# Antibody recognition of a DUF3168 domain-containing protein

A surface made of small side chains and exposed backbone is awkward to bind: an antibody must cover shallow nonpolar patches without stranding the polar groups between them. The site examined here, on a DUF3168 domain-containing protein from Burkholderiales, combines an alanine-rich helical face, neighbouring strands and connecting loops. All structures and effects described are predictions, and none rests on a binding measurement.

Target sequence: MTLIESLQAVLQPLATGGSWYQVNTTEPAVTPYIVFARIPSPANVTLLGPSNLQNTRLQIDAYSRSVQELIALGDSIEAAMAAAGFTNVPLTQRDMYEPDTKLHRTSYEYSVWSTN

Starting antibody Fv: VH: QVQLVQSGGEVKKPGASVKVSCKASGYIFLLYAISWVRQAPGQGLEWMGWILPIAGHTNYEQKFQGRVTMTTDTSTGTAYMELRSLTSDDTAVYYCARRYSEDGEPTARLILGVWGQGTTVTVSS VL: DIQLTQSPDSLAVSLGERATINCKSSQSLLLKAFNKNALAWYQQKPGQPPKLLIYWASTRASGVPDRFSGSGSGTDFTLTISSLQAEDVAVYYCQQAYGSTATFGGGTKVDIK

Structure prediction before any mutation:
């Protein structure tokens, strides 16, 4: 199972609207929902350990119309990532509001490590 | 074999600090979180926090926030736990423990499958 | 914070009989991502570190005898020793691993009657 497949399996059941890898949608989705994407990783991660050790930088965005629901979803995301079989570290968290869609958004950044 | 070997017992006075070491072997040290757990005489287990060596990322139980520092030396595969401002309530056996792993199966970070032998810290005036 | 309450505090069971230990959590330990409960059971004998017995509430750790079994979901969990043996005299702890912190139950001492 690839890292992206593992992430999809972990994140999909957390939100009624599911999770979506790199989805660029112009339509309202069923809320709450999650969007995740890779962001560029630092080069030469193989220098930190075994030669097959890889780092992936992730952005995980949670969306909801309810701040309380979004907080609960965020707690679920953190609990799921803590229990996942792949090594990961939370890096940053940002809370935002999107007035055009009236959605609250929390953006999480993770560093994820795996071996081939 | 996966092993965690801890430093020897220590006697400290109130107000002092203690630093316990935990030497890991038999696995890729960078990838597994190390938790520290203590047990006062005749009492149950108390989780103190964890550190992930690859990033130095830590998470401490709120009771110990501000008094505990967890570090690693990745060149030797050694984890450290330092507890400051000791009182007699800190008299305990201190364990390091590693995340459980079986056949590449996912487990929660805080499921503790490999334990050090324990380090007795006695705080007496 | 998640609190765990174990019962009983101690119990005495005749050799070869069933021992049952309960653990109750102040909130659900179900991890929806895995459809599994983040609860573990540990055995601790005098002068020894704890030993992992059960994780995911019901999965036996490697090398643990099949007389040990875990059950339950959500907030209520049980460790069962189907046929108590002399080497099973110990203190047993439940532990939650739901989030970024861990909590242990108060422990249950198991003795031979």
């Amino acid at each position: 199972m690839t890292l992206i497949e593992s992430l999809q399996a972990v994140l999909q059941p957390l939100a009624t609207g599911g999770s979506w890898y790199q989805v660029n949608t112009t339509e309202p989705a069923v809320t709450p929902y999650i969007v995740f994407a890779r962001i560029p990783s630092p080069a030469n991660v193989t220098l930190l350990g075994p030669s097959n050790l890889q780092n992936t930088r992730l952005q995980i965005d949670a969306y909801s119309r309810s701040v309380q629901e979004l907080i609960a979803l965020g707690d679920s995301i953190e609990a799921a990532m803590a229990a996942a079989g792949f090594t990961n570290v939370p890096l940053t968290q940002r809370d935002m509001y999107e007035p055009d869609t009236k959605l609250h958004r929390t953006s999480y950044e993770y560093s994820v490590w795996s071996t081939n | 074999q996966v092993q965690l070997v801890q430093s020897g017992g220590e006697v400290k006075k109130p107000g002092a600090s203690v630093k316990v070491s935990c030497k890991a072997s038999g696995y890729i040290f960078l990838l597994y979180a190390i938790s520290w757990v203590r047990q006062a005489p005749g009492q149950g287990l108390e989780w103190m926090g964890w550190i992930l060596p690859i990033a130095g990322h830590t998470n401490y139980e709120q009771k110990f926030q501000g008094r505990v520092t967890m570090t690693t030396d990745t060149s030797t595969g050694t984890a450290y736990m330092e507890l400051r401002s000791l009182t007699s309530d800190d008299t305990a056996v201190y364990y390091c423990a590693r995340r459980y792993s079986e056949d590449g199966e996912p487990t929660a970070r805080l499921i503790l499958g490999v334990w050090g032998q324990g380090t007795t810290v006695t705080v007496s005036s | 914070d998640i609190q765990l309450t174990q019962s009983p505090d101690s119990l005495a069971v005749s050799l070869g009989e069933r021992a049952t230990i309960n653990c109750k959590s102040s909130q659900s330990l179900l991890l929806k991502a895995f459809n599994k409960n983040a609860l573990a059971w540990y055995q601790q004998k005098p002068g020894q570190p704890p030993k992992l017995l059960i994780y995911w509430a019901s999965t036996r750790a490697s090398g643990v005898p099949d007389r040990f079994s875990g059950s339950g979901s959500g907030t209520d969990f049980t460790l069962t020793i189907s046929s108590l043996q002399a080497e099973d005299v110990a203190v047993y702890y439940c532990q939650q691993a739901y989030g970024s912190t861990a909590t242990f139950g108060g422990g249950t001492k198991v003795d031979i009657k």

HC and LC denote the antibody's heavy and light chains, each numbered sequentially; residues without either prefix belong to the target. Each mutant is built from and compared with the reference, the best design up to that point.

At the outset, HC Leu31 and the CDR-H2 loop cover Leu53, Thr87, Val89, Pro90 and Trp113. CDR-H3 hydrogen-bonds to Ala82, Ala84 and Asn88, while the LC rests against Val10 and the helical alanines.

## The strands and adjoining loops

With isoleucine in place of HC Pro106, the design ranks about the same. The CDR-H3 proline only grazes Ala83, Ala84 and Gly85, whereas isoleucine settles against Ala84. The added contact brings no evident advantage, and the reference keeps proline.

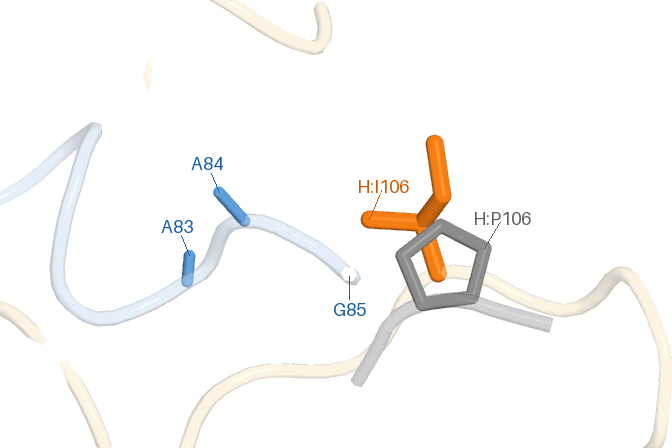
Isoleucine in place of HC Pro106 near Ala83, Ala84 and Gly85, with the old side chain gray, the new one orange and target residues blue. Each close-up shows one of several predicted models, with close polar atoms joined by dashes; the discussion ignores those that don't recur across predictions.

A mutant with glycine in place of HC Leu30, phenylalanine in place of HC Ile54 and glycine in place of HC Arg109 ranks lower. In the reference, the leucine brushes Leu48 and Gly49, the isoleucine meets Trp113, and the arginine engages Ala82 and Asn88. The mutant cannot be placed reliably on the target, so its contacts are unknown, and no single replacement can be blamed.

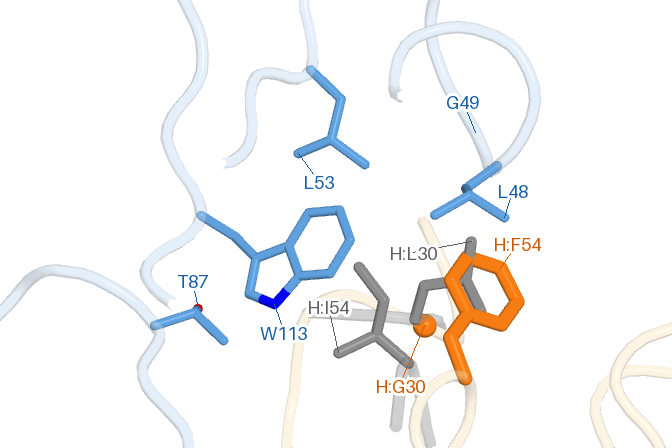
Phenylalanine in place of HC Ile54 and glycine in place of HC Leu30, overlaid on the reference pose near Leu48, Gly49 and Trp113.

Aspartate in place of HC Leu52 is predicted to weaken binding. The leucine lies against Thr87 and Val89, and without it the binding geometry becomes uncertain. A short, charged side chain probably covers this patch poorly and is costly to remove from water. Leucine stays.

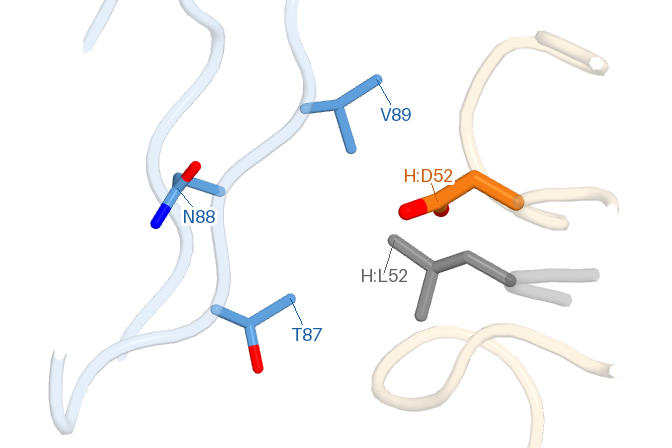
Aspartate in place of HC Leu52, beside Thr87, Asn88 and Val89.

With glutamate in place of HC Ala55, the modelled interaction gets stronger. Alanine touches only Val89; glutamate gives up that contact, lies along Trp113 and hydrogen-bonds to both Ser111 and Trp113. Its length plausibly brings the carboxylate within reach of the hydroxyl and indole donors, offsetting the cost of placing a charge at the interface. This mutant becomes the reference.

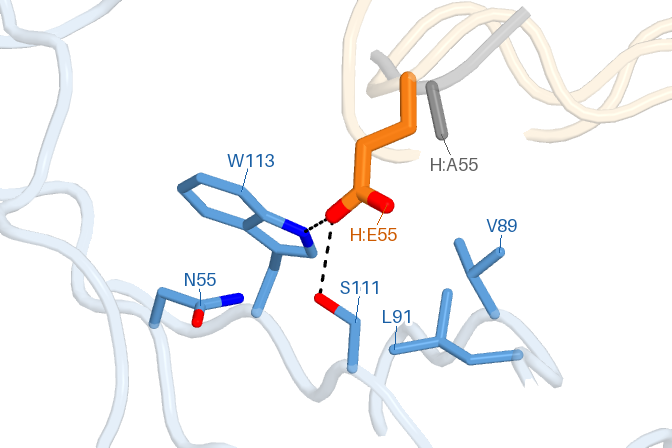
Glutamate in place of HC Ala55, with Val89, Ser111 and Trp113.

## The helical face and CDR-H3

Glutamine in place of LC Leu31 is predicted to be helpful. Where this CDR-L1 leucine simply rests on Ala79, glutamine hydrogen-bonds to that residue's backbone and contacts Ala80 and Ala83. Elsewhere, LC Phe34 leaves Ala80 and HC Glu55 picks up Val89. An amide may suit this helix because the small alanine side chains leave the backbone accessible. The replacement is carried forward.

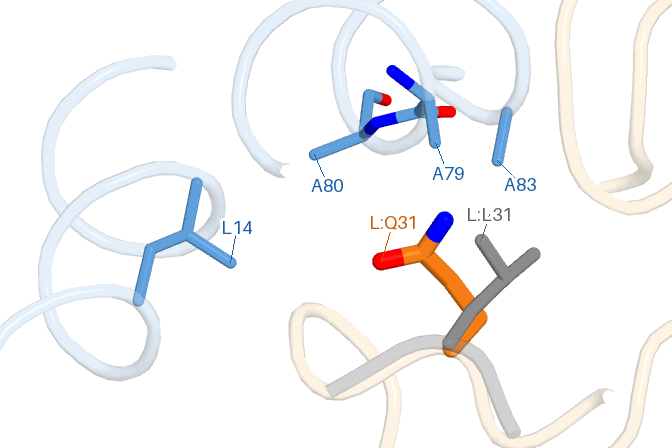
Glutamine in place of LC Leu31, near Ala79, Ala80 and Ala83.

With glycine in place of HC Ala108, the design ranks far worse. The alanine's nonpolar contact with Ala83 gives way to a hydrogen bond between the two backbones, and LC Trp56 meets Ala83 as LC Gln31 loses it. In this sequence context, the new bond apparently fails to offset the lost methyl contact or the added loop flexibility.

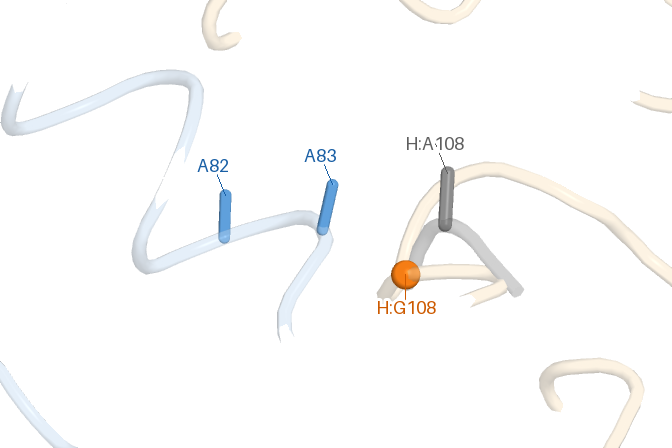
Glycine in place of HC Ala108, beside Ala82 and Ala83.

Glutamate in place of the same HC Ala108 is also predicted to be very harmful. It merely skims Ala82 and Ala83. Although HC Arg99 gains a hydrogen bond to the Ala82 backbone, HC Arg109 loses one to Asn88, LC Gln31 loses its bond to Ala79, and HC Leu52 leaves Val89. These scattered changes suggest that a long, charged side chain fits badly so close to the helix. The reference retains alanine.

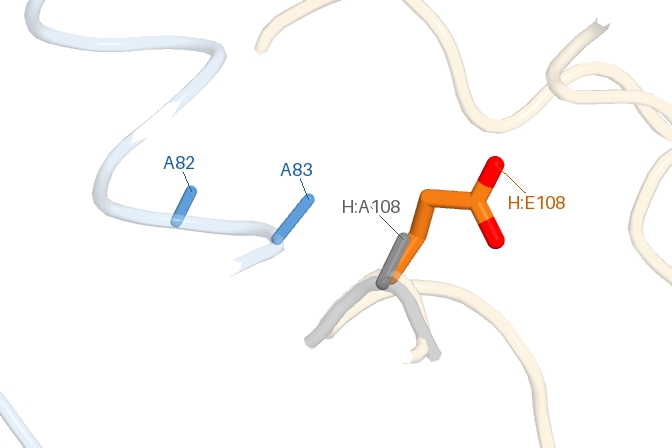
Glutamate in place of HC Ala108, beside Ala82 and Ala83.

A mutant carrying valine in place of HC Ser101 ranks much lower. Neither side chain holds a lasting contact with the target, yet HC Ala108 leaves Ala83, and hydrogen bonds from HC Arg109 to Asn88 and from LC Gln31 to Ala79 disappear. The effect is presumably indirect, with the branched valine altering the shape of CDR-H3. Serine is kept.

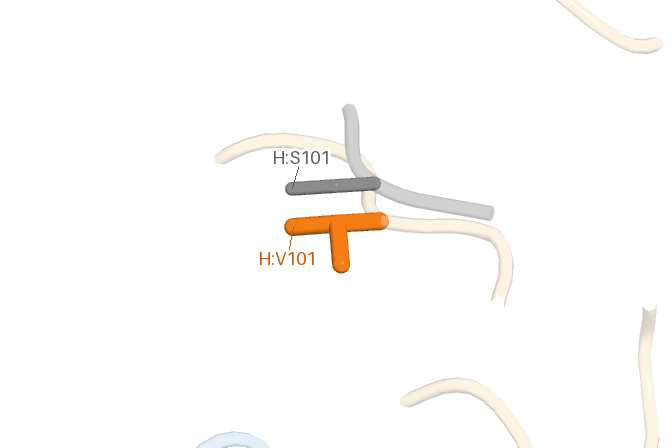
Valine in place of HC Ser101, with no target residue close enough to be drawn.

## The site as a whole

Asparagine in place of HC Tyr32, tyrosine in place of HC His57 and histidine in place of HC Arg109 are together predicted to strengthen binding. HC position 32 has no regular target contact either way, and the new tyrosine covers Val89 and Pro90 as histidine does. HC His109 forfeits the arginine's hydrogen bonds and only brushes Ala82 and Thr87. Meanwhile, HC Arg99 shifts its bonding from the Ala84 backbone to the Gly85 backbone and Thr87, and LC Gln31 leaves Ala83. The rearranged bonding may contribute, but the replacements cannot be credited separately. All three enter the reference.

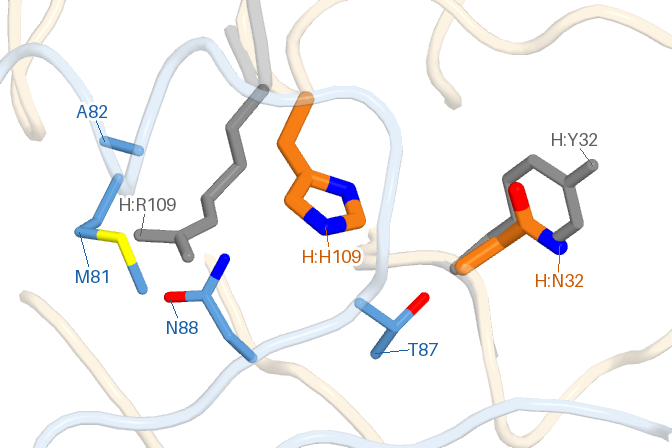
Histidine in place of HC Arg109 and asparagine in place of HC Tyr32, with Ala82, Thr87 and Asn88.

With phenylalanine in place of both HC Pro106 and HC His109, and leucine in place of LC Ala33, the modelled interaction gets much weaker. In the reference, the proline meets Gly85, the histidine makes glancing contacts, and the alanine sits against Val10. No dependable complex emerges for the mutant. Crowding is conceivable, since every side chain grows, but its location cannot be established.

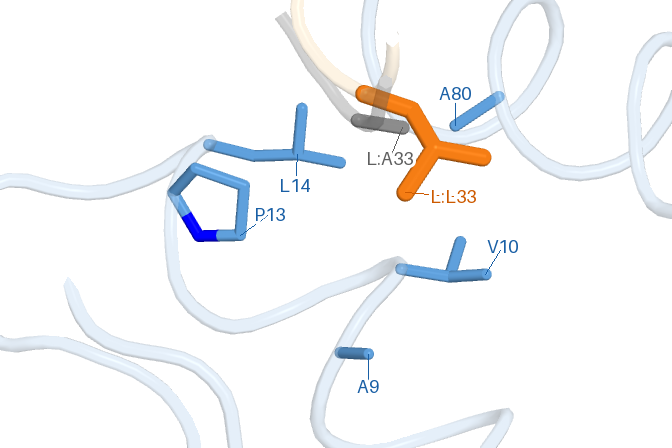
Leucine in place of LC Ala33, near Val10, Pro13, Leu14 and Ala80.

Combining valine in place of HC Ile54, serine in place of HC Tyr57 and leucine in place of HC Arg99 gives a design that ranks far lower. Valine preserves the Trp113 contact. Serine, however, scarcely reaches Val89 and loses Pro90, while leucine cannot reproduce the hydrogen bonds to Gly85 and Thr87. Either loss, or both, could explain the result.

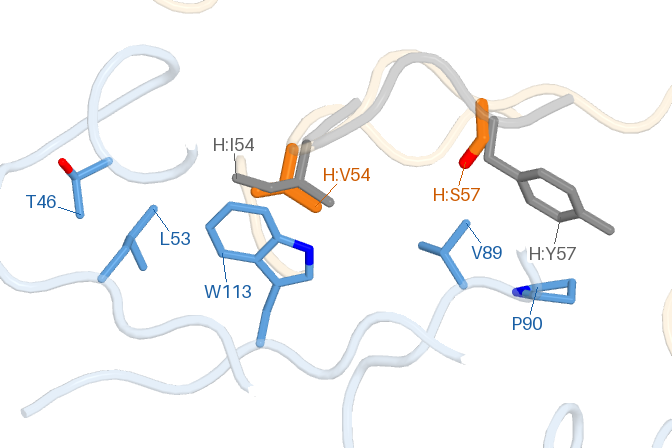
Valine in place of HC Ile54 and serine in place of HC Tyr57, with Val89, Pro90 and Trp113.

Phenylalanine in place of HC Leu31, arginine in place of HC Ile54 and isoleucine in place of HC Pro106 are jointly predicted to weaken binding greatly. In the reference, the leucine contacts Leu53, Thr87 and Trp113 and hydrogen-bonds to Thr87 through its backbone; HC Ile54 also meets Trp113, and the proline meets Gly85. The mutant's placement is unresolved. Since isoleucine at HC position 106 is predicted to be harmless alone in the starting design, suspicion falls on the added bulk and charge around Trp113. The reference is unchanged.

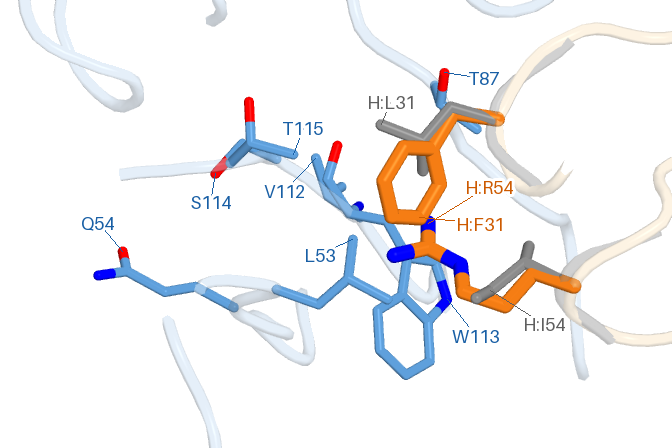
Phenylalanine in place of HC Leu31 and arginine in place of HC Ile54, overlaid on the reference pose near Leu53, Thr87 and Trp113.

## CDR-H3 at the end of the helix

A mutant with lysine in place of HC Glu105, glycine in place of HC Ala108 and alanine in place of HC Leu110 ranks higher. HC positions 105 and 110 make no consistent target contact before or after, and glycine again trades nonpolar contact with Ala83 for a backbone hydrogen bond. The contacts do not explain the contrast with the lone glycine replacement. The accompanying replacements, or those adopted in between, may change how the loop accommodates glycine. This mutant becomes the reference.

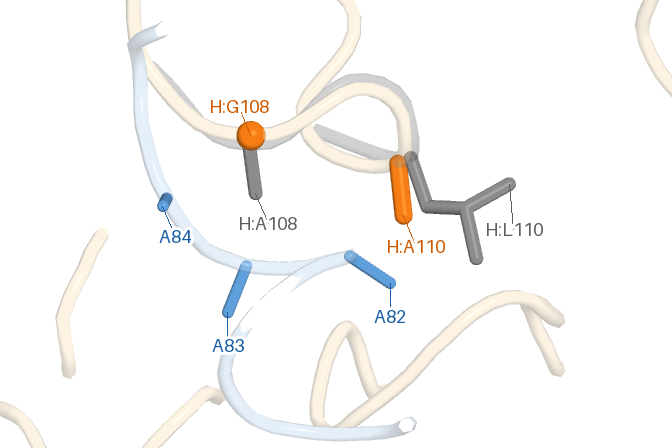
Glycine in place of HC Ala108 and alanine in place of HC Leu110, near Ala82, Ala83 and Ala84.

With lysine in place of HC Arg99, the design ranks worse. Arginine hydrogen-bonds to the Gly85 backbone and Thr87, whereas lysine only grazes Gly85, although LC Gln31 recovers a bond to the Ala79 backbone that the reference no longer makes. Because the charge is conserved, the reach and multiple donors of the guanidinium group are probably what matter. Arginine stays.

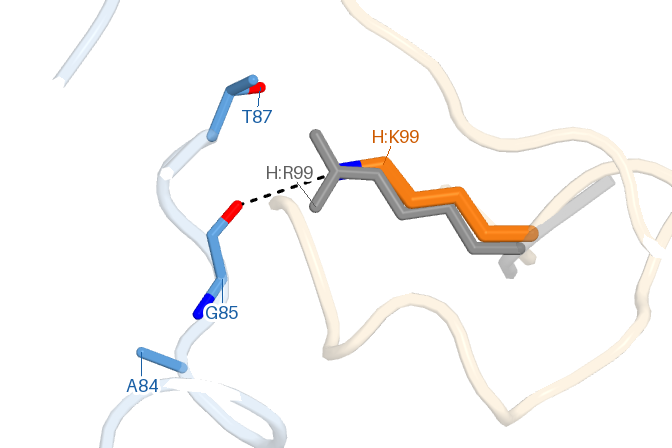
Lysine in place of HC Arg99, near Ala84, Gly85 and Thr87.

## The assembled interface

The best design overall carries HC Asn32, Glu55, Tyr57, Lys105, Gly108, His109 and Ala110, together with LC Gln31. It ranks far above the starting antibody, and its interface is predicted with confidence.

Final antibody Fv: VH: QVQLVQSGGEVKKPGASVKVSCKASGYIFLLNAISWVRQAPGQGLEWMGWILPIEGYTNYEQKFQGRVTMTTDTSTGTAYMELRSLTSDDTAVYYCARRYSEDGKPTGHAILGVWGQGTTVTVSS VL: DIQLTQSPDSLAVSLGERATINCKSSQSLLQKAFNKNALAWYQQKPGQPPKLLIYWASTRASGVPDRFSGSGSGTDFTLTISSLQAEDVAVYYCQQAYGSTATFGGGTKVDIK

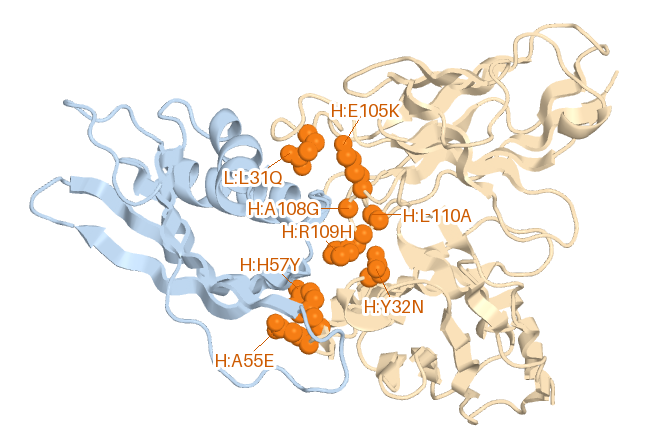
The final complex, with the target pale blue, the antibody pale orange and side chains that differ from the start shown as orange spheres.

Over Leu53, Thr87 and Trp113, the predictions favor aliphatic side chains at HC positions 31, 52 and 54, with the clearest evidence for HC Leu52. They favor glutamate at HC position 55 to bond with Ser111 and Trp113, and arginine at HC position 99 to bond with Gly85 and Thr87. A ring at HC position 57 covers Val89 and Pro90, though its contribution is not isolated.

On the helical face, glutamine is preferred to leucine at LC position 31, even though only its Ala80 contact persists. LC Ala33, Phe34 and Tyr98 supply nonpolar cover for Val10 and the alanines. HC position 108 appears to need a small residue, with glycine favored only in the final combination.

The predictions argue against acidic side chains at HC positions 52 and 108, lysine at HC position 99, and valine at HC position 101, where serine may support the loop without touching the target. More tentatively, they discourage enlarging several side chains at once against this shallow surface.